Biochemist: The target is a bacterial YdhG-like domain-containing protein: MGTTSTDVEHYLDDLQHPLKDGVLRLRAAILACDPDLTEHVKWNAPSFCRDGQDRVTFRLHPRDELQLVFHRGAGVRADTAEFTFHDPTGLLTWLAPDRAVIDFPDLRAVDVRQAQVVALVRRWVST

The starting minibinder is: MKSLEEIIEEIERLVRRRLREASLFLYDEEQYEEAFEDFLESLSEMYRGKISRERLARVIRRLIREFARRKRQ

Modelled complex:
């Protein structure tokens, strides 16, 4: 299991969000999938890091949406155009070659998609 | 060997592109400051020895302000 953070726990304790139960479920499942994950608060949301780099980040504001953003950090990278990742699930909506989003419109979407999302996260954070 | 002007133009293209791609994260001043820090760190590494950190920071800050203005429109 990945390493939990007091800052993320405090953030979640204070969070007012209509899909908070989904946030809690996804957080737990993601931390469980890889022992080398860490977490912190960045972008006004819980963010999961591998090797000190943000890789999967919740988007919860400003519109009370529940999304997971798959990325390789916000900074500039020289290899963005050459990066590829195979998504057999079709859940990822691509914004750039190395940036994609999964949207969860309700708690049912969280439940239905959770296993596939965790599998995507495991592969993504290893790239 | 690239001139400083050519280096700055290249940085401007990279930052503008990345800001468009990161637009989902960028909605208030805190996120813009986080973006600034990430750009400064990554570009300082990429362009080590080719542009001062102080000048790089000024270029990045200007581009983020420009992006924030256009996003509000």

Structural biologist: All structures and outcomes here are computed predictions, untested by experiment.

Biochemist: Would the first trial, F25E in binder helix 1 with F39Q in helix 2, mature affinity?

Structural biologist: No, it erodes predicted affinity. Binder F25 lies against target W43, T57, V69, H71 and R99, and binder F39 against target G75 and V76. The variant cannot be placed reliably, perhaps because polar replacements suit these largely nonpolar contacts poorly. The starting design remains the baseline.

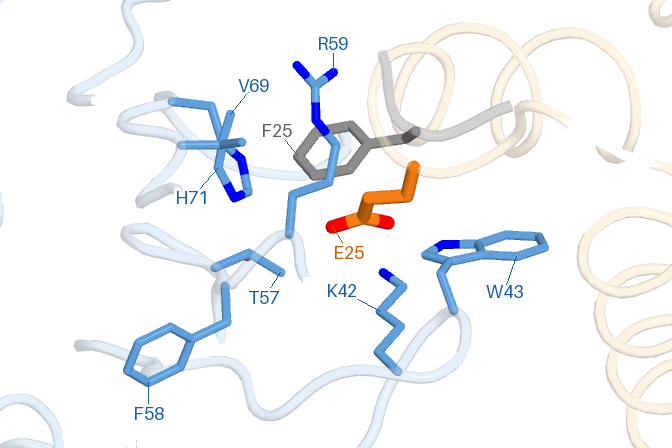
F25E near target W43, T57, V69 and H71, with the old side chain gray, the new orange and target residues blue. Each close-up shows one of several predicted models, with close polar atoms joined by dashes; the text counts only contacts that most of the models share.

Biochemist: Does A22W in helix 1, with Q31T in helix 2, retain, exceed or fall short of baseline binding?

Structural biologist: It is predicted to far exceed it, and becomes the baseline. Alanine only grazes target R99, whereas tryptophan spans target W43, H71, G73, A74 and R99. Position 31 touches target W43 either way. The broad ring probably fills unused space, though neither mutation is tried alone.

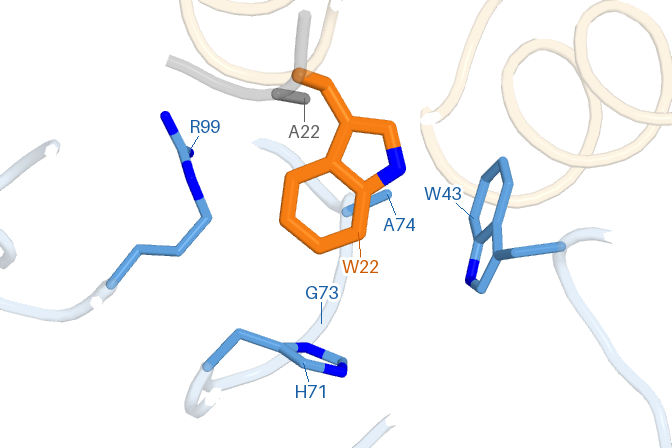
A22W among target W43, H71, G73, A74 and R99.

Biochemist: Does R18D in helix 1 improve or worsen binding?

Structural biologist: It greatly worsens predicted binding. Aspartate forms a salt bridge with target R99 but loses arginine's hydrogen bonds to the target backbone at G73 and A74. Binder W22 also loses both residues. A carboxylate may sit badly beside that loop's carbonyls.

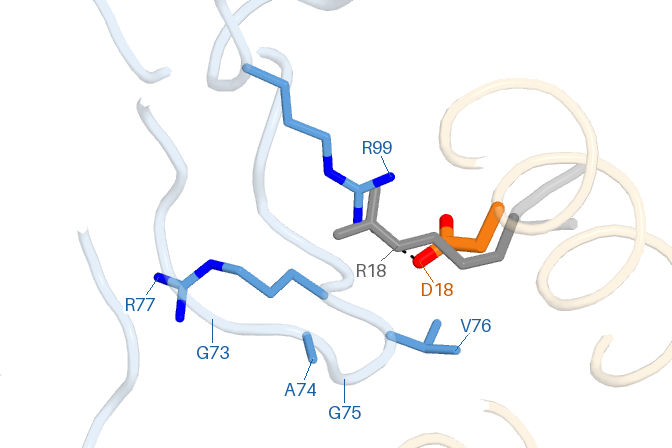
R18D near target G73, A74, V76 and R99.

Biochemist: How would you classify R18T with F25M, both in helix 1?

Structural biologist: As affinity-enhancing in the predictions, so both carry forward. Threonine keeps only the target V76 contact, so arginine's hydrogen bonds seem dispensable. Methionine retains target W43 and R59, giving up T57 and V69. Removing a positive charge near target R99 may help, but the contributions cannot be separated.

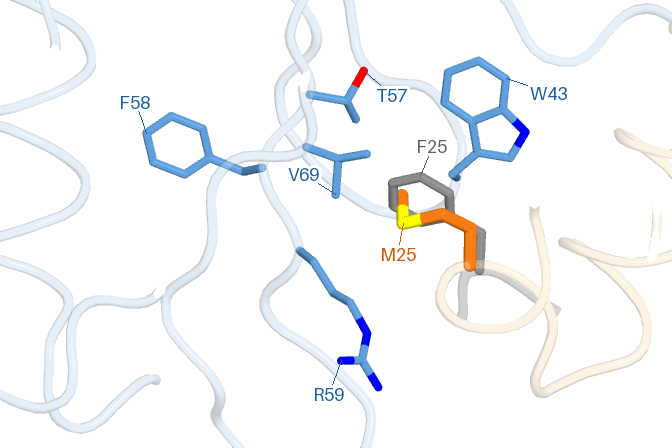
F25M beside target W43, T57, R59 and V69.

Biochemist: If we make L14D in helix 1 and E34F in helix 2, do we lose affinity?

Structural biologist: Yes, predicted affinity falls. Phenylalanine touches target K42 and W43 but lacks glutamate's hydrogen bond to the W43 backbone. Aspartate replaces leucine against target V76, putting charge on a hydrophobic surface. Either could hurt.

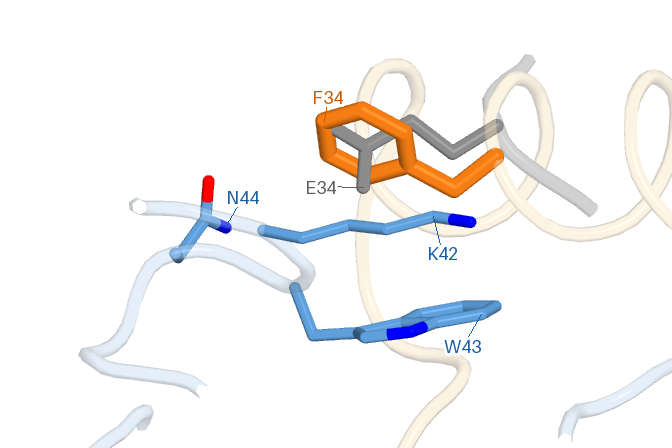
E34F beside target K42, W43 and N44.

Biochemist: Would W22Y count as affinity-maturing?

Structural biologist: No, it sharply erodes computed affinity. Tyrosine hydrogen-bonds to target H71 and the G73 backbone but loses tryptophan's contact with target W43. The polar bonds apparently cannot replace that aromatic packing.

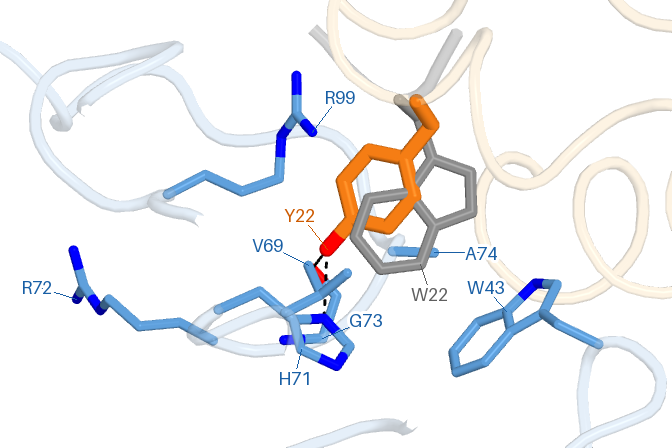
W22Y among target W43, H71, G73 and R99.

Biochemist: Does E34S retain the baseline's binding?

Structural biologist: It is predicted to fall far short. Serine hardly reaches target W43, losing glutamate's packing and backbone hydrogen bond, which suggests length matters here. Binder Y27 also loses its hydrogen bond to target N44.

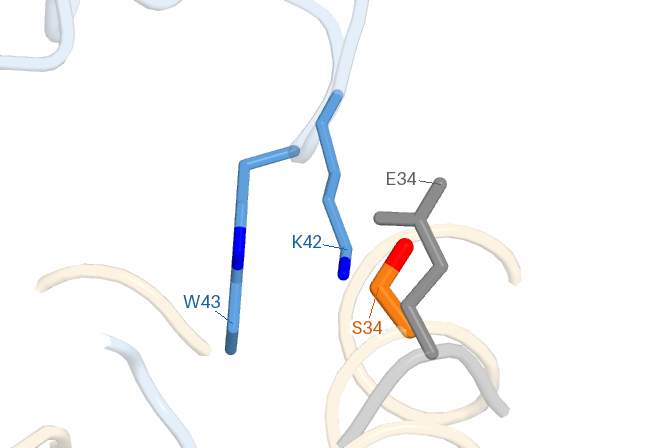
E34S beside target K42 and W43.

Biochemist: Is binding better or worse with E21N in helix 1 plus E34F?

Structural biologist: Much worse, as modelled. Asparagine preserves glutamate's contact with target A96 and its backbone hydrogen bond to target R99, while phenylalanine again forfeits the bond to target W43. The contacts don't explain why this pair fares so badly.

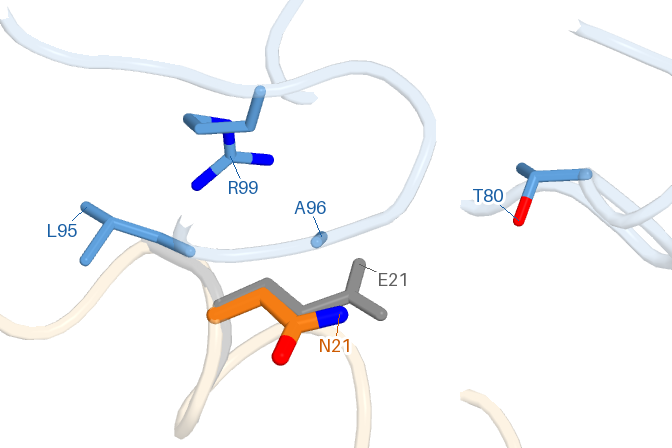
E21N near target L95, A96 and R99.

Biochemist: Classify W22L with R55E, in helix 3, as enhancing, reducing or neutral.

Structural biologist: Affinity-reducing, by prediction. Of tryptophan's partners, leucine keeps only target W43, and position 55 has no lasting target contact either way. The lost ring is the likelier cause, despite new salt bridges from binder R13 and R17 to target D79.

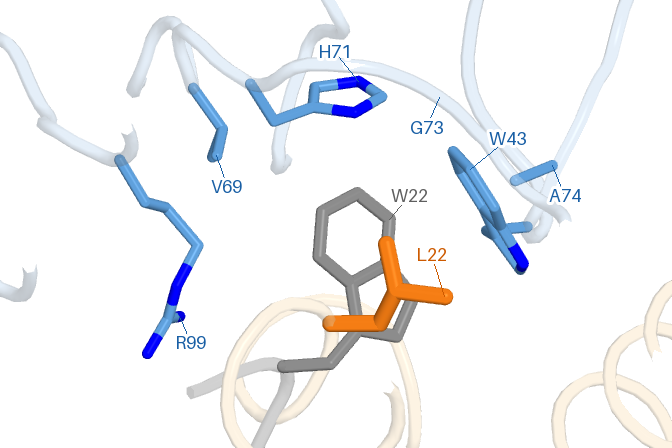
W22L among target W43, H71, A74 and R99.

Biochemist: Does L24I, in helix 1, cost affinity?

Structural biologist: No, predicted affinity rises, giving a new baseline. Both isomers rest against target R59 and L95 and hydrogen-bond to R59 through their backbone. Elsewhere, binder E21 gains a salt bridge to target R99, and binder E34 and A35 meet target K42 and W43, respectively. Isoleucine may subtly reseat the binder.

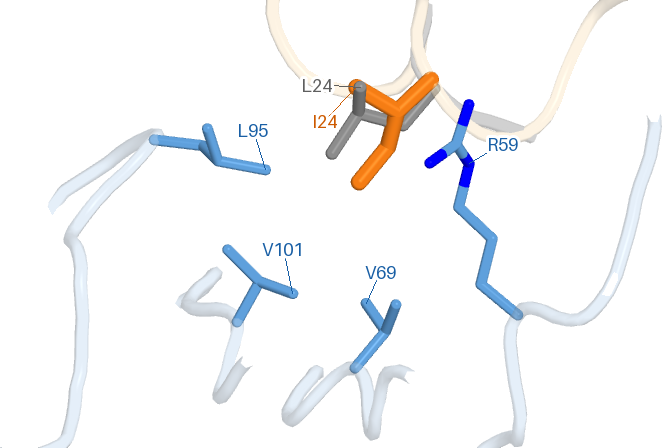
L24I near target R59, V69 and L95.

Biochemist: Would L14I, with L43E in helix 2, mature affinity?

Structural biologist: No, predicted affinity drops steeply, and no reliable bound arrangement emerges. Both leucines touch target V76 in the baseline. Isoleucine stays hydrophobic, so I suspect the cost of burying glutamate.

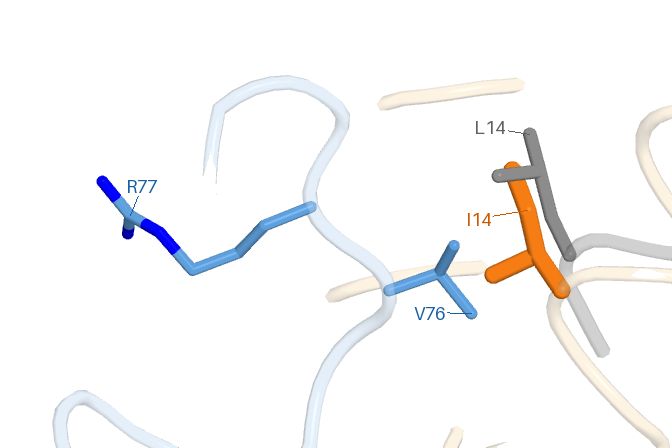
L14I near target V76 and R77, with the variant overlaid on the baseline's pose.

Biochemist: How does I24P, with M46L in helix 2, compare with the baseline?

Structural biologist: Its expected binding falls far short. Proline keeps target R59 but loses L95, and may strain the helix. Leucine only brushes target V76 and A78, where the longer methionine covers V76 through A78.

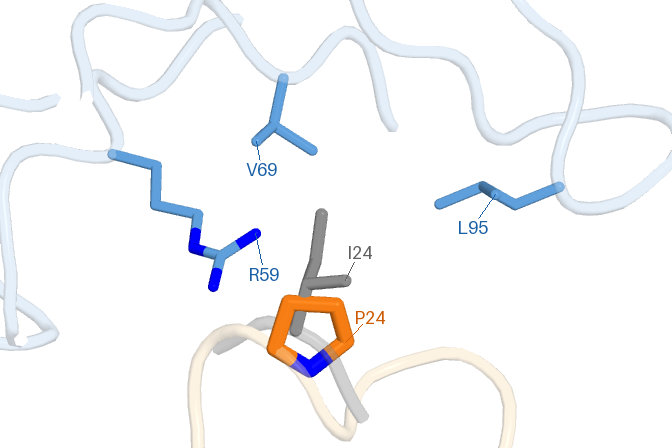
I24P near target R59, V69 and L95.

Biochemist: Does F39L with L43K improve or worsen binding?

Structural biologist: It greatly worsens modelled binding. Both positions let go of target V76, as do binder L14 and T18. A smaller side chain and a charged one together seem to undo the hydrophobic cluster around that valine.

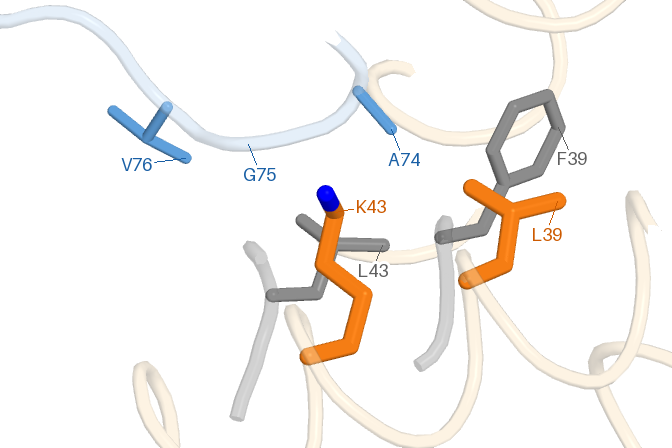
F39L and L43K near target A74, G75 and V76.

Biochemist: How do you classify L26V, in the loop after helix 1, with A35G in helix 2?

Structural biologist: As strongly affinity-reducing in the predictions. Position 26 only skims target W43 either way, while glycine gives up alanine's packing against that ring. Glycine may also loosen the helix.

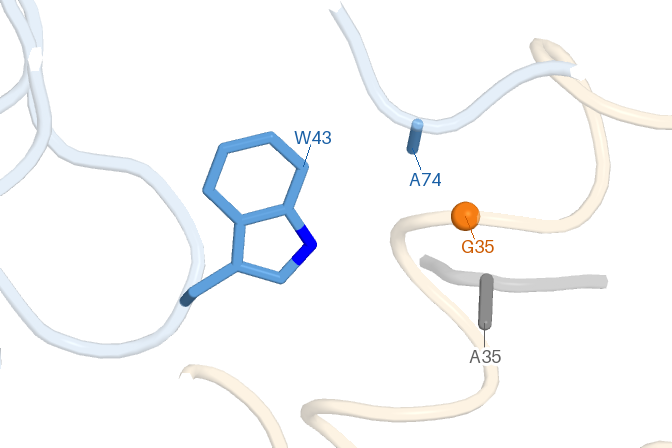
A35G near target W43 and A74.

Biochemist: If we make E21F and F39S, do we lose affinity?

Structural biologist: Yes, computed affinity falls sharply. Phenylalanine at 21 keeps target A96 but loses the salt bridge to target R99, and serine scarcely reaches target V76. Both losses plausibly contribute.

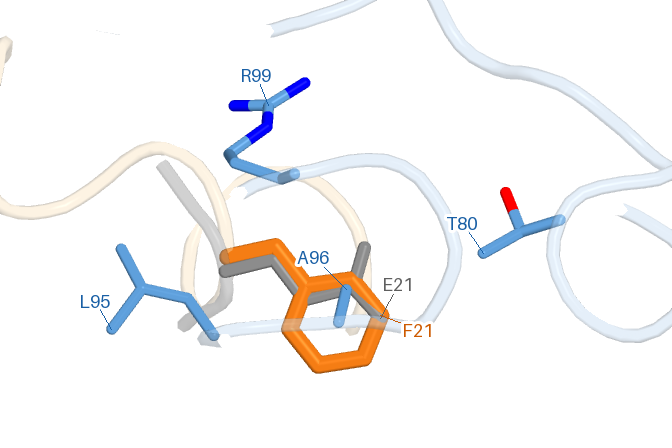
E21F near target L95, A96 and R99.

Biochemist: Would I24V, with Y27V in the binder's loop, be affinity-maturing?

Structural biologist: No, it severely erodes predicted affinity. Position 24 loses target L95, while position 27 loses its hydrogen bond to target N44 and its contacts with target H61 and P62. Valine looks too short at both.

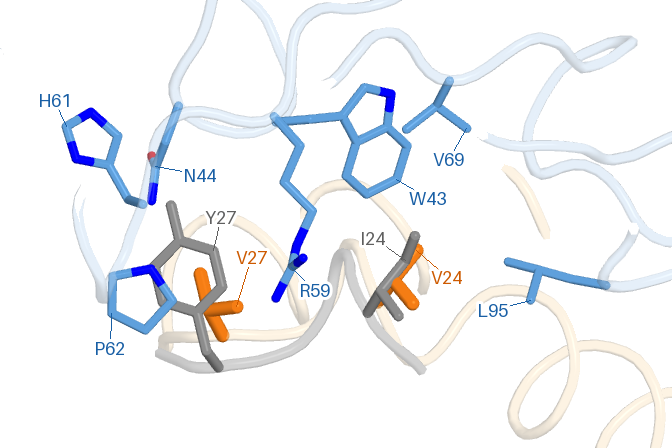
I24V and Y27V near target N44, R59, H61, P62 and L95.

Biochemist: Does E21P with E34Q retain, exceed or fall short of baseline binding?

Structural biologist: It is predicted to fall far short. Glutamine preserves the contacts with target K42 and W43. Proline touches target L95 and A96 but loses the salt bridge to target R99 and may distort helix 1, making it the likelier cause.

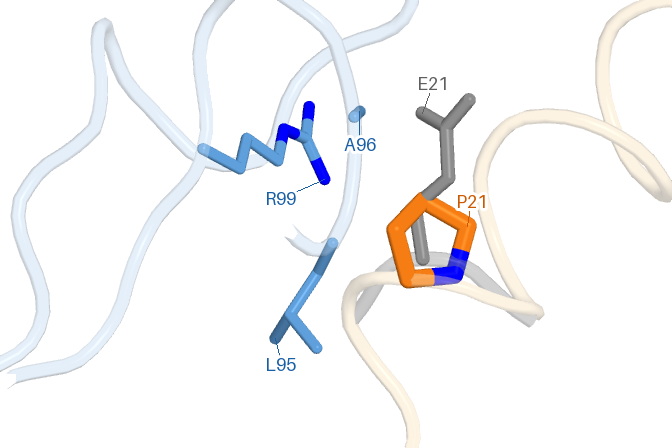
E21P near target L95, A96 and R99.

Biochemist: Which design is best overall?

Structural biologist: The one carrying R18T, A22W, L24I, F25M and Q31T, with a confidently modelled interface and far better predicted binding than the start: MKSLEEIIEEIERLVRRTLREWSIMLYDEETYEEAFEDFLESLSEMYRGKISRERLARVIRRLIREFARRKRQ

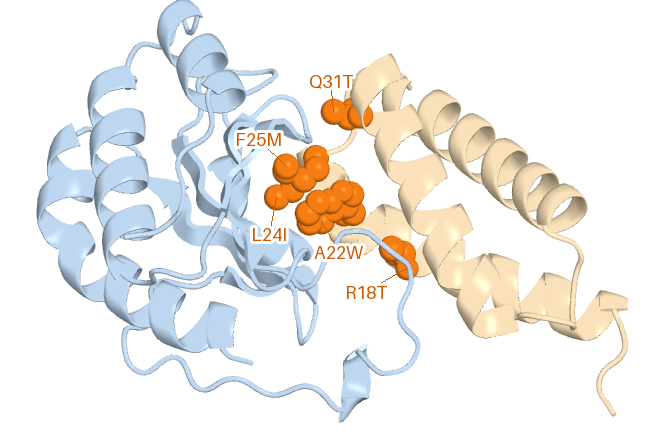
The final complex, with the target pale blue, the binder pale orange and mutated side chains as orange spheres.

Biochemist: What does this target want from a binder?

Structural biologist: The predictions favor covering two nonpolar patches. Around target W43, they favor binder tryptophan at 22, supported by M25, T31 and A35, and a long hydrogen-bonding side chain such as glutamate at 34. Around target V76, they favor the bulky hydrophobic binder residues L14, F39, L43 and M46, with uncharged threonine at 18.

Beyond those patches, they prefer binder isoleucine at 24 against target R59 and L95, tyrosine at 27 reaching target N44, H61 and P62, and glutamate at 21 pairing with target R99. They disfavor charged replacements beside target V76, smaller side chains at binder 22, 27 or 39, serine at 34, and proline or glycine in the contacting helices, although much of that evidence comes from paired mutations.